# Shaping a nanobody against a nucleoside phosphorylase

A lone lysine, set among mostly nonpolar residues and a few glutamates, marks this site on pyrimidine/purine nucleoside phosphorylase from Yersiniaceae. The binder is a nanobody, numbered sequentially along its chain. All structures and binding effects here are computed, not measured.

Target: MLKVNEYFAGKVKSIGFDSSSIGLTSVGVMEEGEYTFSSAQPEEMTVITGALKVLLPGAPDWQVFMPSEKFFVPGHSEFNLLYAVI

Starting design, the first running best: QVQLVESGGGSVQAGGSLRLSCAASGYLSNLDLVAWFRQAPGKGDERVAVITIDTGRANYADSVKGRFTISQDNAKNTVYLQMNSLKPEDTALYYCASLKFNMGGSPEINWGQGTQVTVSS

Structure prediction before any mutation:
């Protein structure tokens, strides 16, 4: 079943679903900007377009991720990110 | 404000190679990404390669994978595009751009003016 979510006053939107091949997942879009996301469950995030600069929990510094690159977010955590399109 | 100057363009026969340079007026380490774009006559812009400055990781357009390589020399504050196995369809104005993320503001994007590459059959 598709589940639509909206965050940050409409600046971030996602469609969540349960995939038989990869489990509970979502596809999201966001405006360029900065965000503090929280996650209740462990997540793997894949960048599809643009670029993300991310400060992960416990990381010593920010990391930049380009399309096709992935990063892991632990459960019960917050992380900061910046999104831009080049 | 960083300025970017491209060089290394020229004419070459199909199958040949060229190396483009994108020299930055400041430290590359102050930038997050540098990208190469090209614009062929009568076509829109195409992003051909991107490098993440802090890691050196590269990302390529499908049209150039296996033929082009983006790299950086931090000591010279220069990003390169090595172009091998060139085809006539690679003919374009090639230009670089830089991106720097800013906390609390819009990202800073700077563009070079470009260098012409012409590939003849």
């Amino acid at each position: 079943m598709l589940k639509v979510n909206e965050y940050f006053a409409g600046k971030v939107k996602s469609i969540g679903f349960d995939s038989s091949s990869i489990g509970l997942t979502s596809v999201g879009v966001m405006e360029e900007g900065e965000y503090t996301f929280s996650s209740a469950q462990p997540e793997e995030m894949t960048v599809i377009t643009g670029a993300l600069k991310v400060l992960l929990p416990g990381a010593p510094d920010w990391q930049v991720f380009m399309p096709s690159e992935k990063f892991f977010v632990p459960g019960h955590s917050e992380f900061n990110l910046l999104y831009a399109v080049i | 404000q960083v300025q970017l100057v491209e060089s290394g363009g020229g004419s070459v026969q199909a199958g040949g190679s060229l190396r483009l340079s994108c020299a930055a007026s400041g430290y590359l380490s102050n930038l997050d990404l540098v990208a190469w774009f090209r614009q062929a006559p009568g076509k829109g812009d195409e992003r051909v390669a991107v490098i993440t400055i802090d890691t050196g990781r590269a990302n390529y357009a499908d049209s150039v994978k296996g033929r082009f390589t983006i790299s950086q020399d931090n000591a010279k504050n220069t990003v390169y595009l090595q172009m091998n196995s060139l085809k006539p369809e690679d003919t374009a104005l090639y230009y670089c751009a830089s991106l720097k993320f800013n906390m609390g503001g819009s990202p800073e994007i700077n563009w070079g003016q470009g260098t012409q590459v012409t590939v003849s059959s």

## CDR3 and CDR2 along the target's strands and loops

Could L99I weaken the interaction with the target?

Prediction: Unlikely; it should stay similar. Either side chain at this CDR3 position rests against target I86, so moving the branch point appears to matter little. The starting design stays.

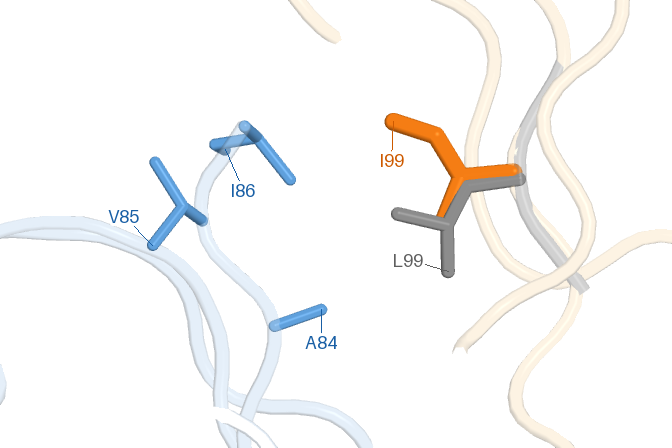
L99I near target A84, V85 and I86, with the old side chain gray, the new one orange and target residues blue. The close-ups each come from a single predicted structure, whose polar contacts are dashed; the text counts only contacts that most of the models share.

Does M103Q affect how the nanobody binds?

Prediction: It doesn't appear to. In CDR3, glutamine lies against target W62 and L82 as methionine does, suggesting that a polar tip is tolerated. M103 is kept.

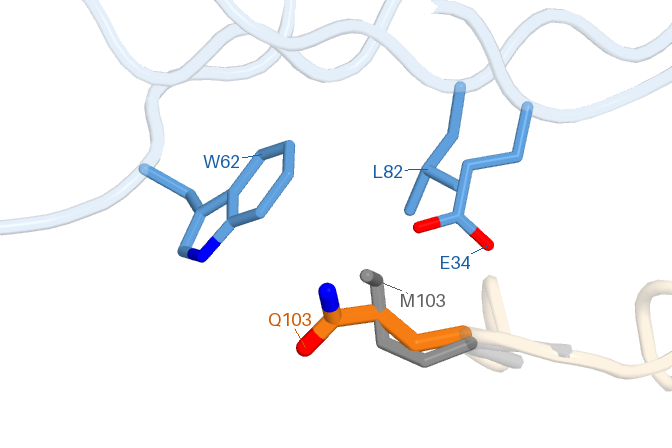
M103Q beside target E34, W62 and L82.

Does the A58T candidate show enhanced affinity over the running best?

Prediction: No, comparable. Both residues only graze target M66 from CDR2, while binder L99 trades target I86 for A84. The change is dropped.

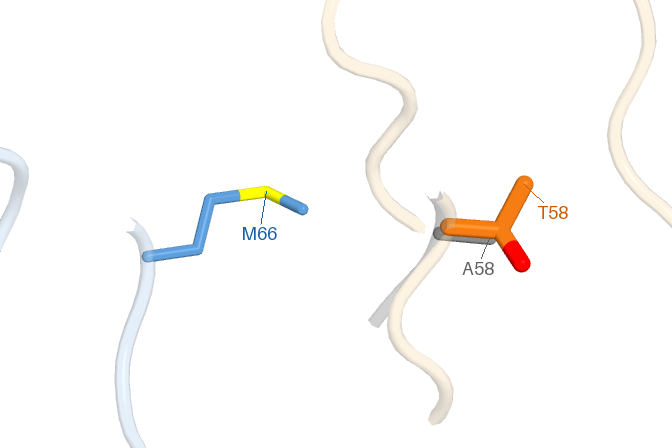
A58T near target M66.

Does the T52E+R57Y candidate lose affinity?

Prediction: Yes, affinity is lost. In CDR2, E52 preserves threonine's contact with target V64. Binder R57, however, makes a salt bridge to target E69 and a hydrogen bond to the V64 backbone, and tyrosine finds no lasting partner. That loss is a plausible cause, though neither change is tried alone. Both are discarded.

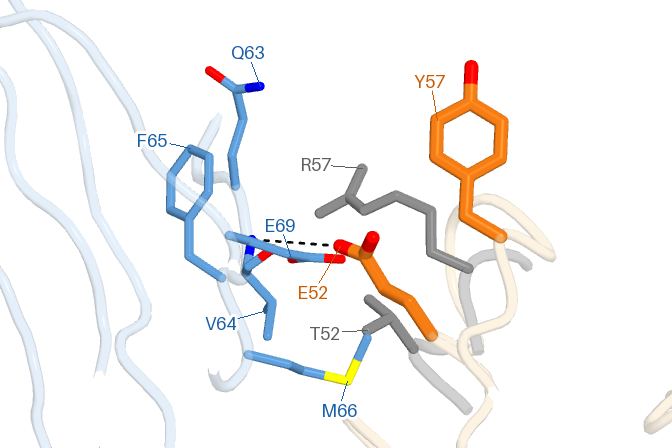
T52E+R57Y with target Q63, V64, F65, M66 and E69.

Could N59L weaken the interaction?

Prediction: Unlikely; it should strengthen it. In CDR2, asparagine touches target M66 and hydrogen-bonds to the P67 backbone. Leucine gives up that bond but packs against both side chains, and binder T52 now reaches M66 too. Nonpolar cover probably suits this methionine and proline better. N59L enters the running best.

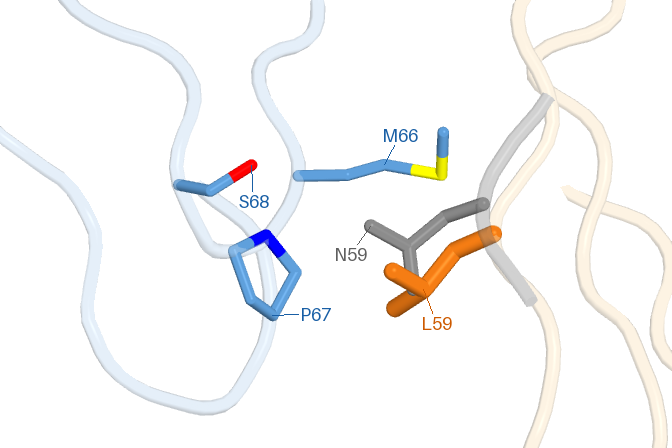
N59L beside target M66, P67 and S68.

## CDR3 on the strands around target K53

Is binding affected by F101N+G104D?

Prediction: It seems so: binding weakens sharply. In the running best, F101 spreads across target A51, K53, L82, Y83 and A84, and the G104 backbone hydrogen-bonds to target E34. The candidate cannot be placed reliably, so its contacts are unknown. Losing the ring or putting an acid near E34 could each be responsible. Neither change is kept.

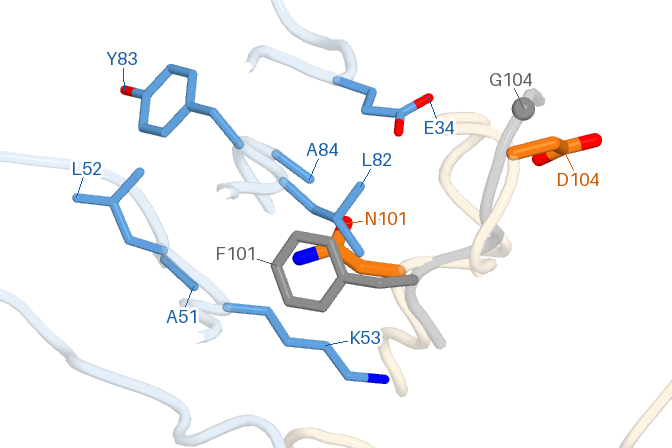
F101N+G104D with target E34, A51, L52, K53, L82, Y83 and A84.

Does F101V enhance affinity?

Prediction: No, it is greatly diminished. Of the ring's packing partners, valine retains only target L82, adding a backbone hydrogen bond to target K53. It seems too short to cover the patch. Binder K100 also ends up near K53, where like charges may repel. F101 stays.

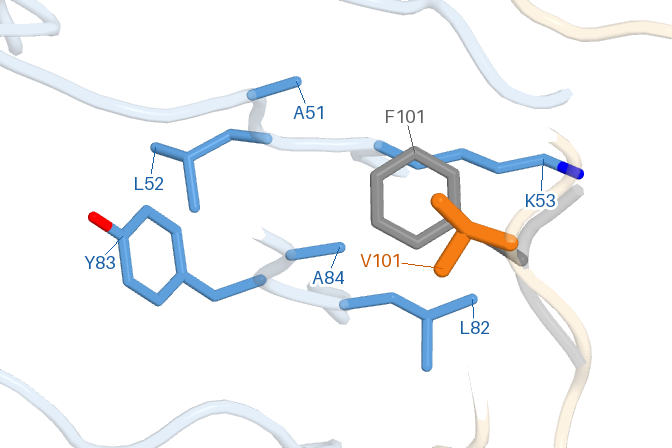
F101V among target A51, L52, K53, L82, Y83 and A84.

Does the F101L candidate lose affinity?

Prediction: Yes, though less than with valine. Leucine packs against target K53, L82 and A84 but misses A51 and Y83. The backbone bond to K53 and the nearby K100 charge recur. Together, these candidates suggest that the patch rewards broad nonpolar coverage. F101 is retained.

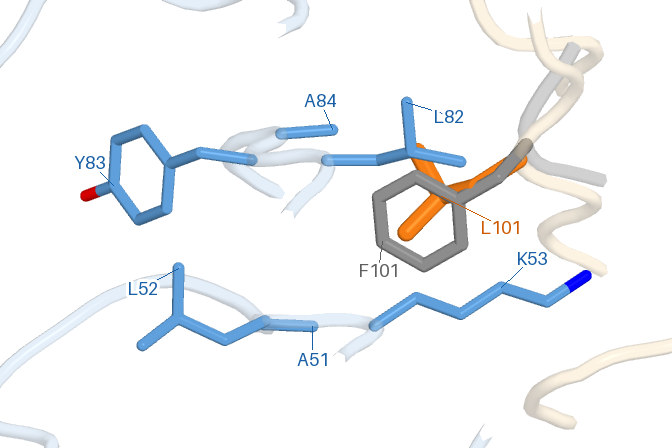
F101L among target A51, L52, K53, L82, Y83 and A84.

## The far end of CDR3

Could I109D weaken the interaction?

Prediction: Unlikely; it should stay similar. Isoleucine only brushes target V85, so little seems lost when aspartate finds no stable partner. Elsewhere, binder R47 replaces F37 and L99 in packing against target I86, F101 gains target L52, and R57 packs less against target E69. The change is set aside.

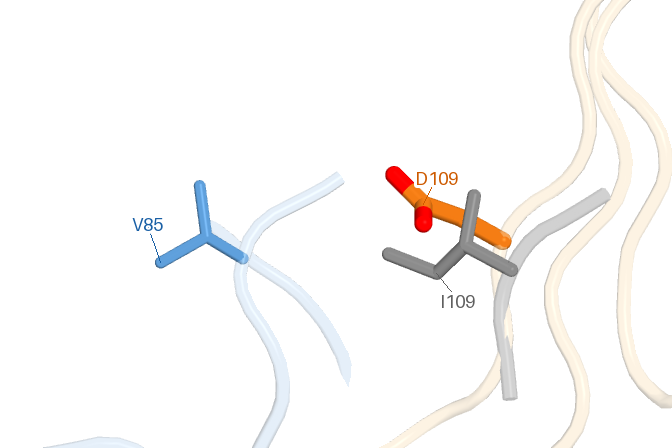
I109D near target V85.

Does I109H affect binding?

Prediction: It seems to: binding improves. Histidine exchanges the faint V85 contact for a hydrogen bond to target E32. The surrounding shifts match those with aspartate, which points to this bond as the source of the gain. The running best now carries N59L+I109H.

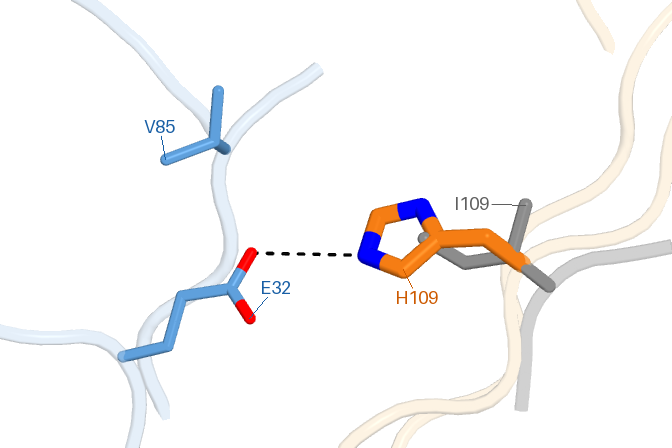
I109H with target E32 and V85.

## CDR2 and CDR3 around target M66 and L82

Does A58T enhance the affinity of this running best?

Prediction: No, it is comparable. Even beside binder L59, threonine skims target M66 just as alanine does, apparently too peripheral to help. A58 stays.

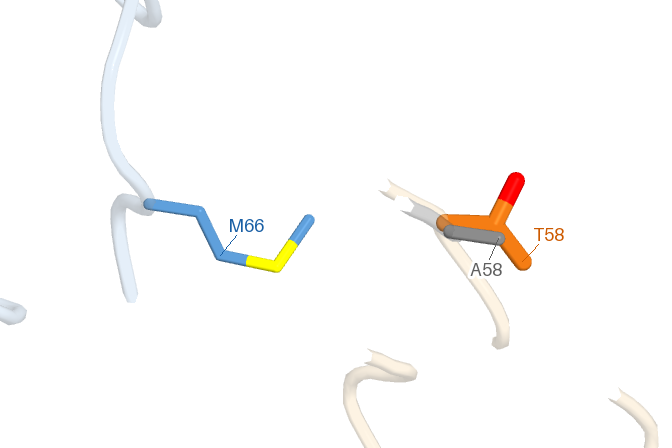
A58T next to target M66.

Does the M103K candidate lose affinity?

Prediction: No, affinity is preserved. Methionine's packing on target W62 and L82 gives way to glancing contacts with E34 and L82, with no salt bridge. That packing therefore seems to contribute little. M103 is kept.

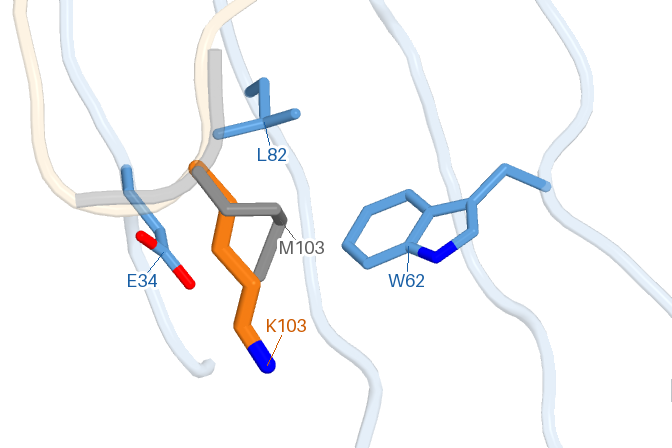
M103K beside target E34, W62 and L82.

Could F101V weaken the interaction with H109 in place?

Prediction: Yes, it likely weakens it severely. The ring's packing, which now includes target L52, shrinks to L82 alone. Valine again makes a backbone bond to target K53, with binder K100 close to that like charge. H109 also loses target E32, suggesting that the ring helps position the rest of CDR3. The change is rejected.

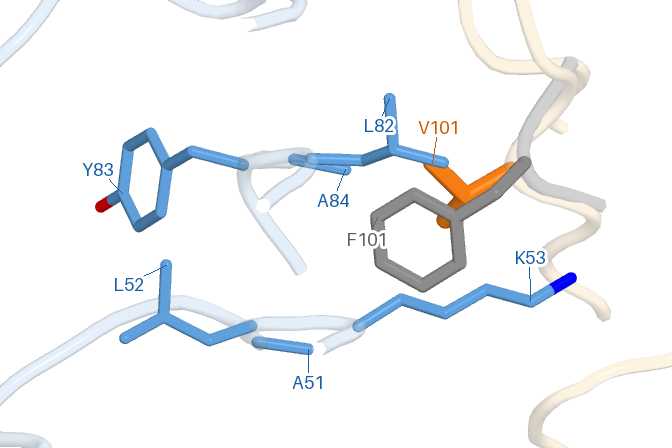
F101V with target A51, L52, K53, L82, Y83 and A84.

Does L59T affect binding?

Prediction: It seems to: binding weakens. Threonine keeps target M66 but loses P67, and binder T52 slips from M66 to target V64. As with asparagine, a polar side chain appears to cover this loop less well than leucine. L59 stays.

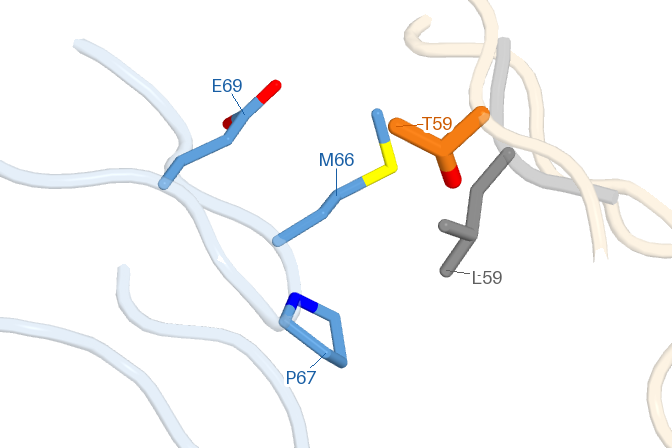
L59T near target M66, P67 and E69.

Does the N102K candidate show enhanced affinity?

Prediction: No, comparable. Either CDR3 residue makes only marginal contact with target L82, and the added charge finds no partner. N102 is retained.

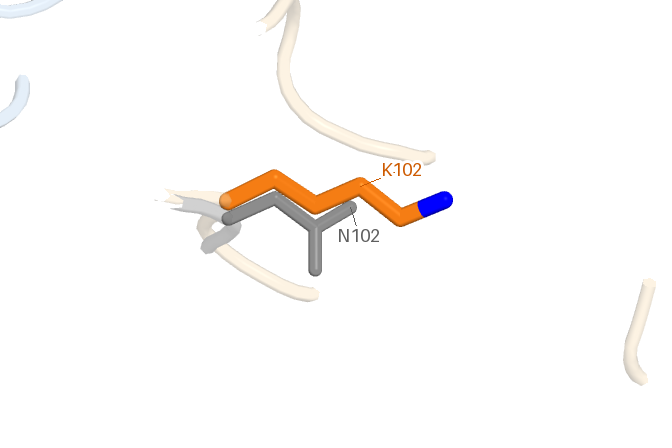
N102K, with no target residue close enough to draw.

## CDR1 and CDR3 across the site

Does the D32K+F101L candidate lose affinity?

Prediction: Yes, a great deal. In the running best, binder D32 in CDR1 forms a salt bridge with target K53 and touches V64, while F101 covers the adjoining patch. No dependable bound arrangement emerges for the candidate. F101L alone is milder on an earlier design, so facing K53 with another lysine may add harm, but D32K is never isolated. Both changes are dropped.

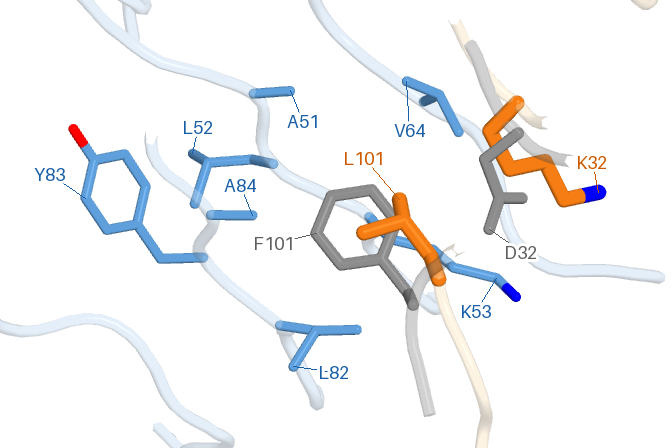
D32K+F101L with target A51, L52, K53, V64, L82, Y83 and A84.

Could L99I+S106L weaken the interaction?

Prediction: Unlikely; it should strengthen it. Binder L99 touches target A84, whereas I99 reaches both A84 and I86. S106 has no consistent partner, but L106 packs against target E32, presumably along its nonpolar stem. F101 gives up target L52. L99I alone is neutral on the starting design, but that background differs, so the credit stays with the pair. Both are carried forward.

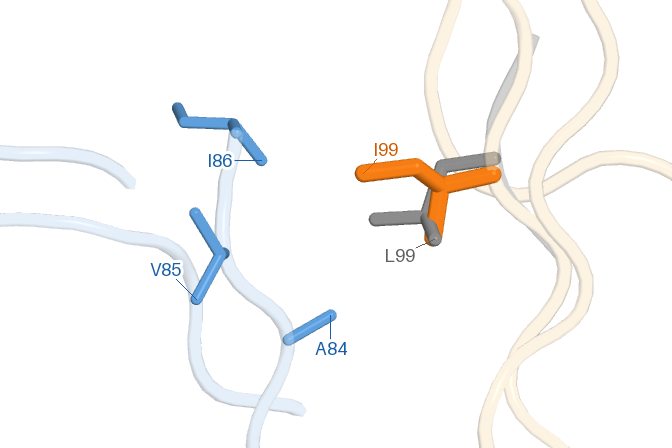
L99I with target A84, V85 and I86.

## What the target wants from a binder

The best design overall carries N59L+L99I+S106L+I109H. It has a confidently modelled interface and is predicted to bind far better than the start.

Final design: QVQLVESGGGSVQAGGSLRLSCAASGYLSNLDLVAWFRQAPGKGDERVAVITIDTGRALYADSVKGRFTISQDNAKNTVYLQMNSLKPEDTALYYCASIKFNMGGLPEHNWGQGTQVTVSS

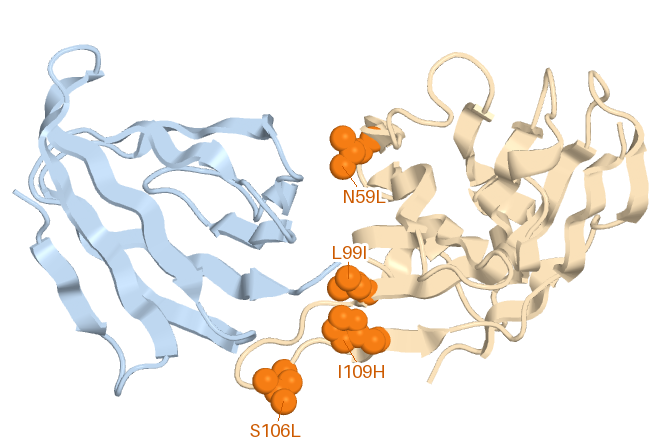
The final complex, target pale blue and binder pale orange, with side chains that differ from the start as orange spheres.

The predictions favor a broad nonpolar side chain at binder position 101, with phenylalanine the best tried, over the patch around target K53 and L82. They also favor leucine at binder 59 against target M66 and P67, a hydrogen-bonding histidine at 109 for target E32, and the nonpolar pair I99 and L106 against target A84, I86 and E32.

They support keeping binder D32 opposite target K53, R57 opposite target E69, and G104 beside target E34, although these are only ever changed in pairs. Binder positions 58, 102 and 103 tolerate the substitutions tried without gain. The computed results argue against shrinking F101, placing a small polar residue at 59, and, more tentatively, bringing positive charge near target K53.